Designing an antibody against a GIY-YIG nuclease family protein

The surface our binder covers is mostly helical, with a strand at one edge and the tail of the chain at another. It mixes leucines and tyrosines with charged side chains, several of them acidic. It belongs to a GIY-YIG nuclease family protein from Eubacteriales, possibly just one domain of it, and the binder is an antibody Fv.

Target: MEWTLYLLKCADGSIYTGITKDLERRLRNHQEGKGAKYTRGRHPFSLHFTYKGLTYRQALQLEYIIRRLPHDKKEDLARYGTDYVLGLLTEK

Starting binder: VH: EVQLQQSGAELVKAGASVKLSCPASGLSSKFSLAHWVKQRPEQGLEWIGRISFLLGETKFDPKFQGKATITADTSSNTAYLQLSSLTSEDTAVYYCARVRRYHLAYWGQGTTLTVSS VL: DIQMTQSSSSFSVSLGDRVTITCKATEDGSKGLAWYQQKPGSAPRLLISGASKLETGVPSRFSGSGSGKDYTLSITSLQTEDVATYYCQQESSTSTTFGGGTKLEIK

Folding the sequences together gives this model.
Amino acid sequence: MEWTLYLLKCADGSIYTGITKDLERRLRNHQEGKGAKYTRGRHPFSLHFTYKGLTYRQALQLEYIIRRLPHDKKEDLARYGTDYVLGLLTEK
Amino acid sequence: EVQLQQSGAELVKAGASVKLSCPASGLSSKFSLAHWVKQRPEQGLEWIGRISFLLGETKFDPKFQGKATITADTSSNTAYLQLSSLTSEDTAVYYCARVRRYHLAYWGQGTTLTVSS
Amino acid sequence: DIQMTQSSSSFSVSLGDRVTITCKATEDGSKGLAWYQQKPGSAPRLLISGASKLETGVPSRFSGSGSGKDYTLSITSLQTEDVATYYCQQESSTSTTFGGGTKLEIK
């Protein structure tokens, strides 16, 4: 089964990280206020980053890693991709 | 101490394939990214591509699409470069490198590949 | 795709000189910009990361600067062991690209 990691940029500039098997449905839920509590009231959203074709385990590992990043590193993700983030973690 | 010990020099006939190896020690494979870089005699560095050990995902410079295949074995902490349909243009030193933060901090010693007719 | 241009393929230099090597990127990327030193017969060595961060063990006479698309590597007092070829490199989400290299030669 194919999982997608995604980042939403909210109207206030904050960034939400999630994973899903159905990105279109999940995005509709966020836009309709049925998504995560974090995104409620922060419409409109833009899709900041996606990474498709993941196993469930890979998606979870990336979600955990990325959620713990400072905002500026989450911003950098769209530009440099997951390699940038993974490279930061090779120090530990 | 991080060490990348690349496989030894290769002499291979044109038209054949070769698989180069780059085992690493002193660093974890889990989040590791391995890159491969080509350098022809008296020429500059050419990025071939890289692999994420975590994801198994590869990325390549367009000029190496179809020429190069990169794989990794997490249990042995080894990255591999396979080159197909070899020509004289493939004669070069091939370096592997591992990322720290976001740059190529750790380099192997290089493997010399010579392609003969 | 990012492309990297180094403005000179070689410099003739003297011991003690201040040497400046430039690199021009087609896209902004100071966090992705690095400099490498390569001596004959050896693998490249990372000198500068993030355009300006000196790597551990690199002499303080080396420094990097720049922003946007224009970057420099400086050596403030050239030593014999600094005779090498220097490469800039930029990384993006899709690729990485090396500059063509700048070779330093003692005159």
């Amino acid at each position: 089964m194919e999982w997608t990691l995604y980042l939403l940029k909210c109207a206030d500039g904050s960034i939400y990280t999630g994973i899903t098997k159905d990105l279109e449905r999940r995005l509709r839920n966020h836009q309709e206020g049925k998504g995560a509590k974090y995104t409620r009231g922060r419409h409109p959203f833009s899709l900041h980053f996606t990474y498709k074709g993941l196993t469930y385990r890979q998606a979870l590992q990336l979600e955990y890693i990325i959620r713990r990043l400072p905002h500026d590193k989450k911003e950098d993700l769209a530009r440099y991709g997951t390699d940038y983030v993974l490279g930061l973690l090779t120090e530990k | 101490e991080v060490q990348l010990q690349q496989s030894g020099a290769e002499l291979v006939k044109a038209g054949a394939s070769v698989k180069l190896s780059c085992p690493a020690s002193g660093l974890s494979s889990k989040f590791s990214l391995a890159h491969w870089v080509k350098q022809r005699p008296e020429q500059g560095l050419e990025w071939i591509g890289r692999i994420s050990f975590l994801l198994g995902e590869t990325k390549f410079d367009p000029k190496f699409q179809g020429k190069a295949t990169i794989t990794a074995d997490t249990s042995s902490n080894t990255a591999y470069l396979q080159l197909s349909s070899l020509t004289s243009e493939d004669t070069a030193v091939y370096y592997c490198a591992r990322v720290r933060r976001y740059h190529l901090a750790y380099w192997g010693q290089g493997t010399t590949l010579t392609v003969s007719s | 795709d990012i492309q990297m241009t180094q403005s000179s393929s070689s410099f003739s230099v003297s011991l003690g000189d201040r040497v400046t090597i430039t690199c021009k990127a087609t896209e902004d990327g100071s966090k992705g910009l690095a400099w490498y030193q390569q001596k004959p017969g050896s693998a490249p060595r990372l000198l500068i990361s993030g355009a300006s961060k000196l790597e551990t063990g690199v002499p303080s006479r080396f420094s990097g600067s720049g922003s946007g698309k224009d970057y420099t590597l400086s050596i403030t007092s050239l030593q014999t062991e600094d005779v090498a070829t220097y490469y800039c490199q930029q990384e993006s989400s899709t690729s990485t690209t090396f500059g063509g290299g700048t070779k330093l030669e003692i005159k």

All structures and outcomes here are model predictions, untested by experiment. Numbering runs sequentially along each chain, without an antibody numbering scheme. Binder residues carry VH or VL, and residues without a prefix are the target's. Each mutant is compared with the baseline, the best design so far.

Would you call VH S32H with VH V99L beneficial, detrimental or neutral? Detrimental, by prediction. In the baseline, VH S32 in CDR-H1 grazes the target's T90, and the backbone of VH V99 in CDR-H3 hydrogen bonds to it. The mutant cannot be placed on the target with confidence. Both new side chains are larger, so crowding is plausible, though we cannot say which is responsible.

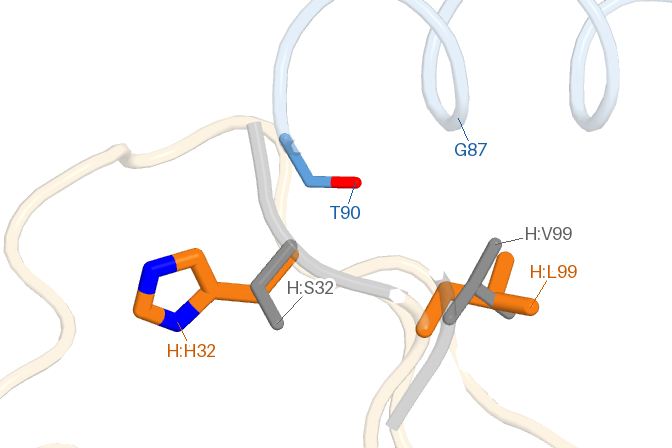
VH V99L and VH S32H near the target's G87 and T90, with old side chains gray, new ones orange and target residues blue. Only one of the repeated predictions is pictured each time, with dashes for its possible hydrogen bonds; some don't hold up in repeat predictions, and the text doesn't count them.

Would VL S92G with VL S93Q make a stronger or a weaker candidate? Neither; the two designs are predicted to be about equivalent. In CDR-L3, the glycine gives up a faint contact with Y80, and the glutamine only brushes that tyrosine where serine rested against it. Backbone hydrogen bonds from VH V99 to T90 and VH R101 to L88 also go, apparently at little cost.

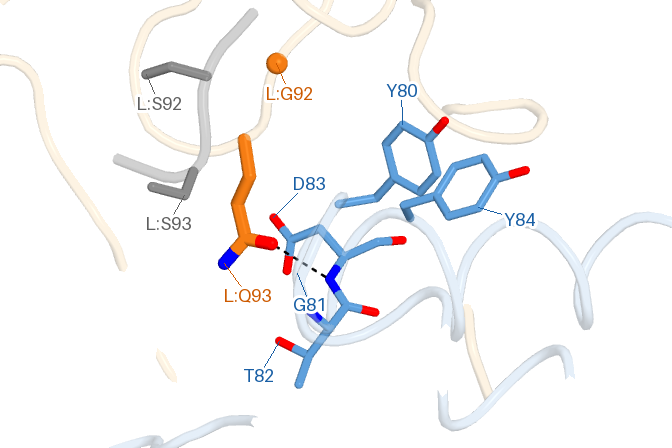
VL S93Q and VL S92G beside the target's Y80 to Y84, with the old binder laid onto the new pose.

What would you expect from VH L55M with VH Y102K? Expect weaker binding. VH L55 in CDR-H2 lies against Y51, Q58 and L62, while VH Y102 in CDR-H3 lies against Y84 and L88. No reliable binding mode emerges for the mutant. A charged lysine seems ill suited to those largely nonpolar neighbours, but the more flexible methionine may share the blame.

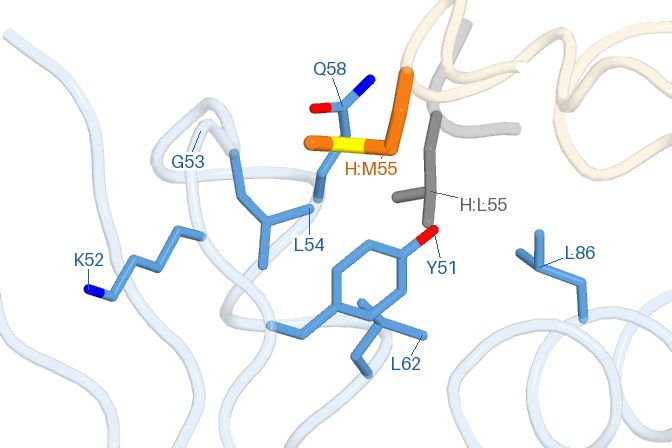
VH L55M with the target's Y51, Q58, L62 and L86.

Is VH F31L with VH E57N an upgrade? No, a predicted downgrade. VH F31 in CDR-H1 sits against a hydrophobic patch of I65, L86 and L89, and VH E57 in CDR-H2 hydrogen bonds to Y51. Asparagine would remove a negative charge near D83, yet the mutant's position on the target is uncertain. Perhaps leucine fills the patch less well, or Y51 loses its partner.

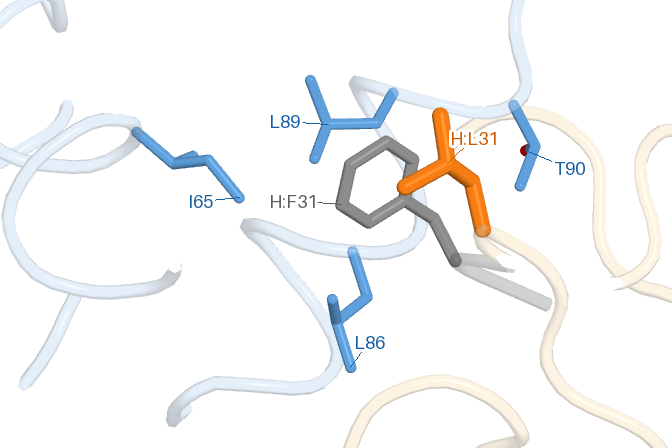
VH F31L with the target's I65, L86, L89 and T90.

Is it fair to say that VH R50A with VH R101F outperforms the baseline? No, it is predicted to underperform. These arginines form salt bridges, VH R50 in CDR-H2 with D83 and VH R101 in CDR-H3 with E91. Neither replacement can do so, and the model finds no convincing complex. Losing that much charge pairing at once may be the trouble.

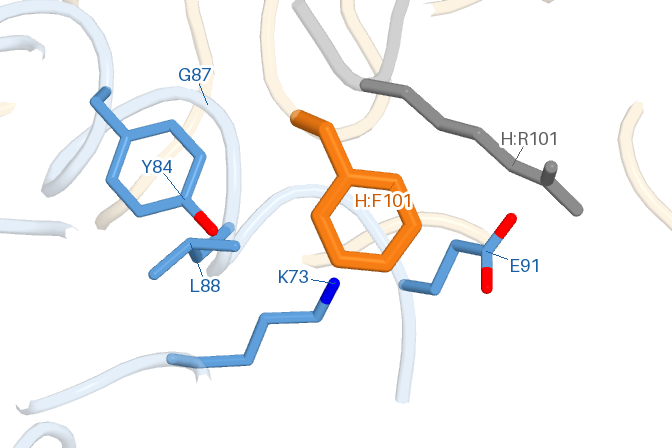
VH R101F with the target's Y84, G87, L88 and E91.

Is VH S32Q beneficial, detrimental or neutral? Beneficial, the model says. Glutamine merely grazes T90, as serine did, so its own contacts do not explain the gain. The interface shifts elsewhere: VH Y102 now lies against Y80 and D83 and hydrogen bonds to the Y80 backbone, while VH E57 is no longer close to the like-charged D83. Some packing on I65 and Y51 is lost. The effect is probably indirect, and this mutant becomes the baseline.

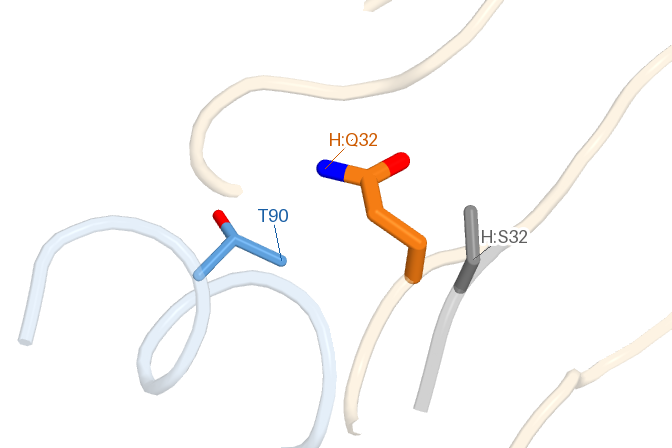
VH S32Q beside the target's T90.

Does VH K59N with VH Y102M give a stronger or a weaker candidate? Much weaker, by prediction. VH K59 in CDR-H2 only skims Y51 and D83, but VH Y102 now spans Y80, D83 and Y84. Methionine has neither its ring nor its hydroxyl, and asparagine removes a positive charge near D83. With no dependable model of this complex, either explanation remains open.

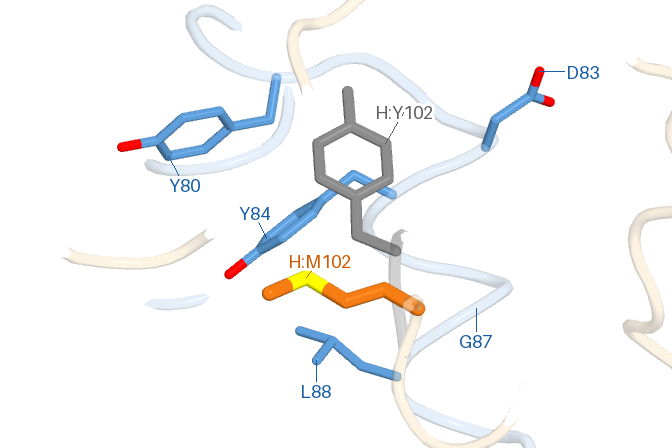
VH Y102M with the target's Y80, D83, Y84 and L88.

What should happen with VH E57Y and VL D28S? Expect far weaker binding. VH E57 hydrogen bonds to Y51, and the backbone of VL D28 in CDR-L1 hydrogen bonds to R79. The mutant has no trustworthy placement. A bulky tyrosine may not fit beside Y51, and serine removes a negative charge near a target arginine.

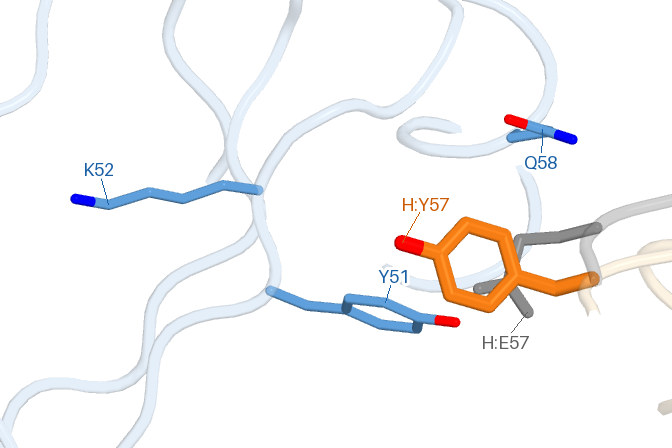
VH E57Y with the target's Y51, K52 and Q58.

Is VH L54F with VL E91H an upgrade? Yes, a predicted upgrade. In CDR-H2, leucine rested on Q61, whereas phenylalanine also reaches the hydrophobic I65 and L86. In CDR-L3, glutamate hardly met Y80, whereas histidine hydrogen bonds to its backbone and lies against D83, where an acid would be unwelcome. VH Y102 gives up its own hold on Y80 and D83. Either substitution could supply the gain, and both enter the baseline.

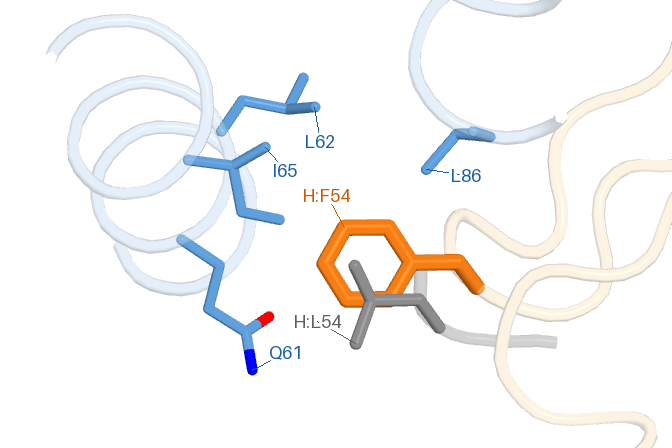
VH L54F with the target's Q61, L62, I65 and L86.

Can we say that VH R100F with VL G29A outperforms the baseline? No, it underperforms in the prediction. The CDR-H3 phenylalanine lies against E91 as arginine did, but offers that acid no positive charge. The CDR-L1 alanine brushes only Y80, where glycine also brushed R79. VL D28 gains a salt bridge to R79 and VH V99 a hydrogen bond to T90, but these apparently fail to offset lost packing on I65, L62 and E91.

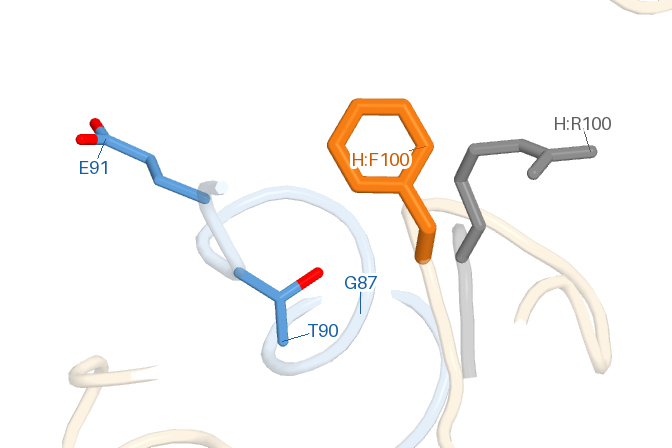
VH R100F with the target's G87, T90 and E91.

How would you class VH Y102L with VL T94N: beneficial, detrimental or neutral? Beneficial, as computed. The tyrosine was left resting on Y84, while leucine contacts Y80, D83 and Y84. Since the mutant carrying methionine here fared badly, shape and surroundings may matter beyond simple hydrophobicity. At VL 94 in CDR-L3, neither residue makes a lasting contact in these models. The contacts point to leucine without proving it, and both substitutions are carried forward.

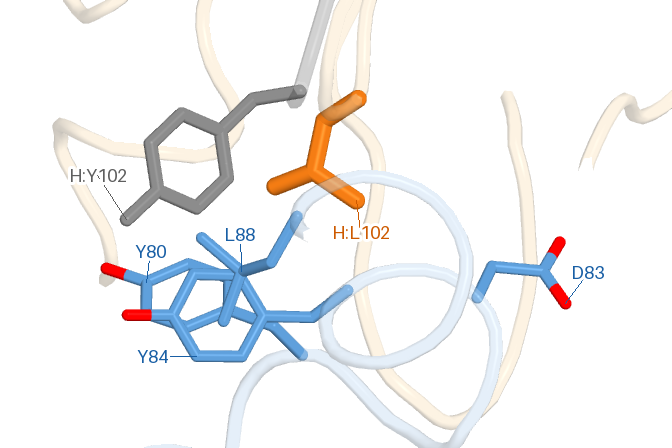
VH Y102L with the target's Y80, D83, Y84 and L88.

Would VH S52L with VL H91K be a stronger or a weaker candidate? Far weaker, according to the model. The CDR-H2 leucine settles against L86, which serine only skimmed, and the lysine forms a salt bridge with D83. However, the histidine's hydrogen bond to the Y80 backbone disappears, and VH L102 loses contact with D83. These changes hardly explain so large a drop, but notice that a new salt bridge guarantees nothing.

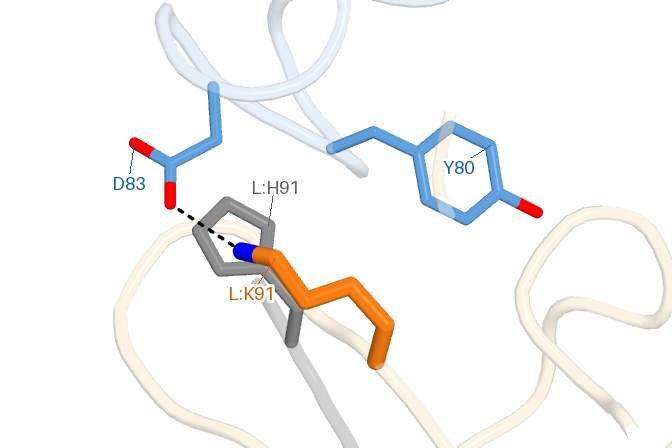
VL H91K with the target's Y80 and D83.

What do you expect of VH R101N with VL S92L? Expect stronger binding. Asparagine surrenders the arginine's salt bridge with E91 and makes a backbone-to-backbone hydrogen bond with G87. Leucine lies against R79 and Y80, which serine scarcely reached, plausibly giving the ring a nonpolar partner. Elsewhere, VH S29 engages L89 and T90, and VH F31 regains I65, though VH F54 and VH L55 shed some contacts. We cannot divide the credit, and the pair joins the baseline.

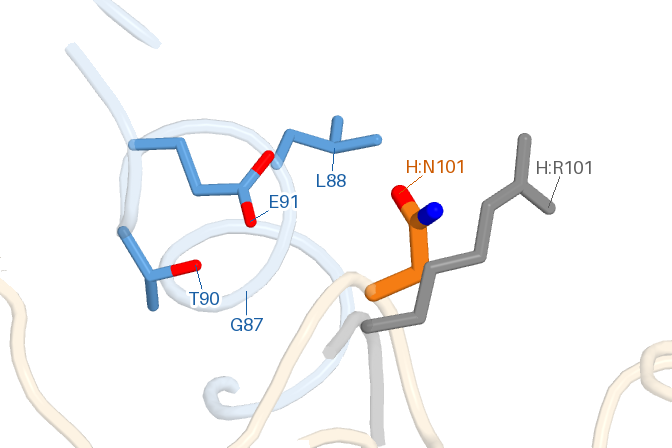
VH R101N with the target's G87, L88, T90 and E91.

Is VL S93R an upgrade? No, it is modelled as a downgrade. In this baseline, VL S93 bonds backbone to backbone with R79 and Y80, and its hydroxyl also bonds to the R79 backbone. Arginine keeps the main-chain pairing but loses the side-chain bond, which probably needs a short polar group. VH Y106 also lets go of E91.

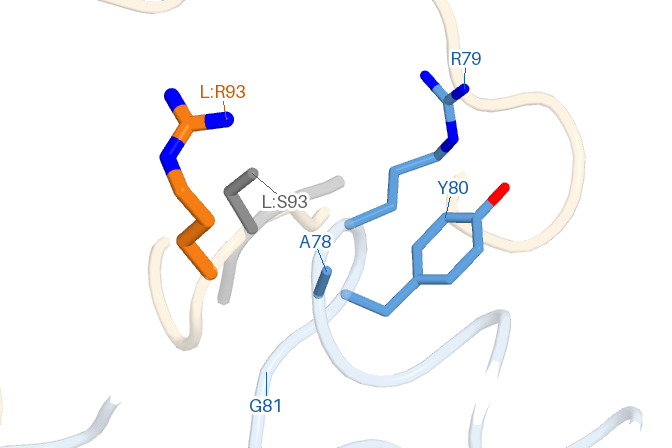
VL S93R beside the target's A78 to G81.

Does VL S93G outperform the baseline? No, it is predicted to underperform. Glycine keeps the backbone pairing with R79, but loses the pairing with Y80 and has no hydroxyl to offer. A larger and a smaller residue have now each cost something here, which suggests that serine's hydrogen bond matters.

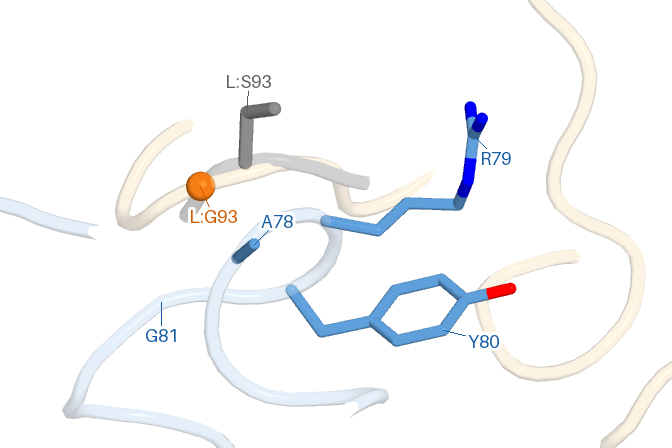
VL S93G beside the target's A78 to G81.

Is VH R50S with VH Y106R beneficial, detrimental or neutral? Neutral, in the prediction. Serine loses the salt bridge to D83, but VH K59 forms one instead. In CDR-H3, arginine trades the tyrosine's hydrogen bond and packing with E91 for a salt bridge. Both acids keep a partner, which may explain the tie. The baseline stays.

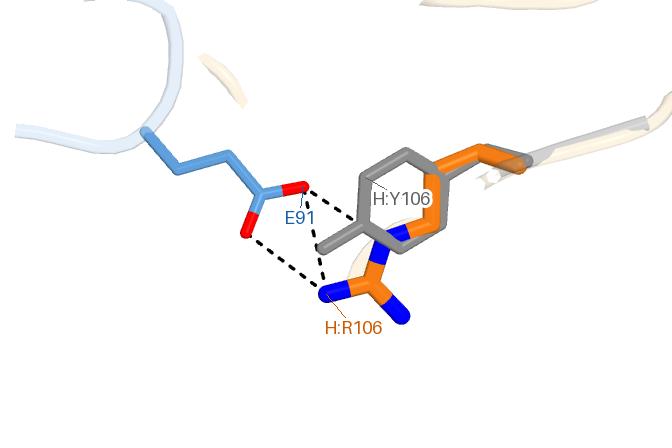
VH Y106R beside the target's E91.

Would VL H91N with VL N94L be stronger or weaker? Weaker, the model suggests. By now VL N94 is closely engaged, hydrogen bonding to the backbones of Y80, T82 and D83 and to the T82 side chain. Leucine has no amide for this job and makes no lasting contact. Asparagine at VL 91 loses the histidine's bond to Y80 and its packing on D83, and VL K31 loses a salt bridge to D72. CDR-L3 seems to lose much of its grip.

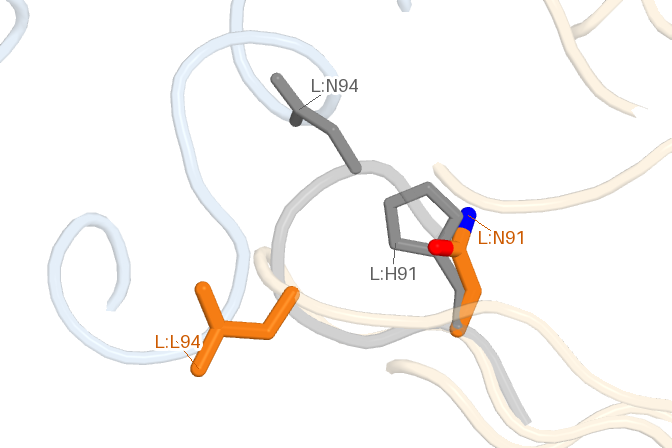
VL N94L and VL H91N, with the old binder laid onto the new pose and no target residue near enough to draw.

What would you expect from VH L33I with VL S93R? Expect roughly unchanged binding. Isoleucine in CDR-H1 lies against D83 and L86 just as leucine did. Arginine again loses the serine's side-chain bond, while VL K31 gains contact with Y84. Because VL S93R alone was worse, the isoleucine may be compensating, although its own contacts do not show how. Neither substitution is kept.

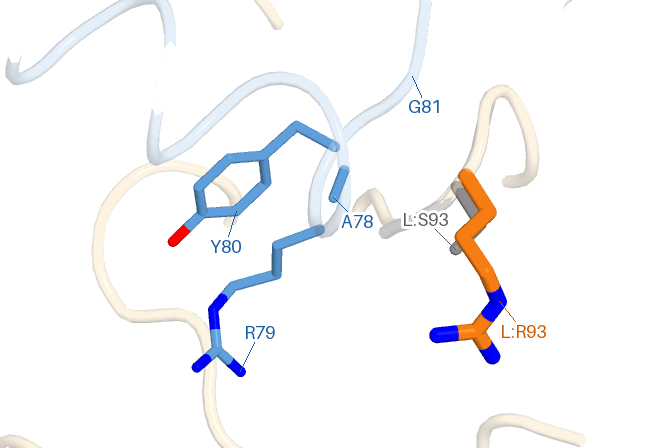
VL S93R beside the target's A78 to G81.

The best design overall therefore carries VH S32Q, VH L54F, VH R101N and VH Y102L, together with VL E91H, VL S92L and VL T94N. It is predicted to bind far better than the starting design, and its interface is modelled with confidence.

Final binder: VH: EVQLQQSGAELVKAGASVKLSCPASGLSSKFQLAHWVKQRPEQGLEWIGRISFFLGETKFDPKFQGKATITADTSSNTAYLQLSSLTSEDTAVYYCARVRNLHLAYWGQGTTLTVSS VL: DIQMTQSSSSFSVSLGDRVTITCKATEDGSKGLAWYQQKPGSAPRLLISGASKLETGVPSRFSGSGSGKDYTLSITSLQTEDVATYYCQQHLSNSTTFGGGTKLEIK

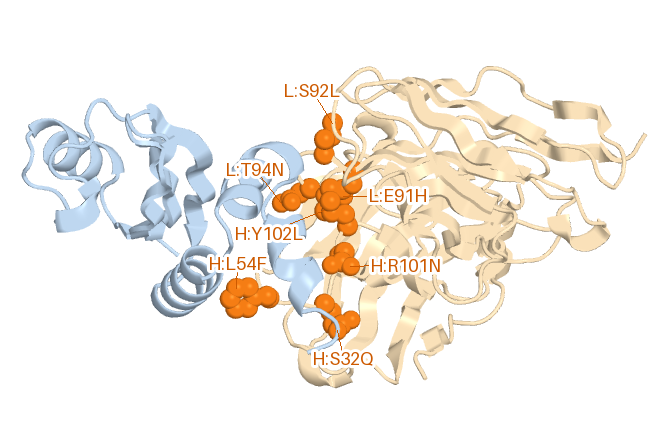
The final complex, with the target pale blue, the binder pale orange and side chains that differ from the start as orange spheres.

So what does this target want? The predictions favor hydrophobic side chains along its helices: phenylalanine at VH 31 against I65, L86 and L89, phenylalanine at VH 54 against Q58, Q61 and L62, and branched aliphatic residues at VH 33 and VH 55 near L86. Around Y80 they favor leucine at VH 102 and VL 92.

Along the stretch from R79 to D83, they favor polar side chains that can bond to the target's backbone: histidine at VL 91, serine at VL 93 and asparagine at VL 94. The acids are met by positive charges, D83 by VH R50, E91 by VH R100, and D72 and D76 by VL K31, though there is some freedom in which residue supplies the charge. VH E57 partners Y51, VH N101 pairs with the G87 backbone, and glutamine at VH 32 seems to help indirectly.

The predictions argue against removing the hydroxyl at VL 93, stripping several charge partners at once, or trading a backbone hydrogen bond for a salt bridge at VL 91. Most substitutions came in pairs, so these preferences are firmest at VH 32 and VL 93, where a single change was examined alone.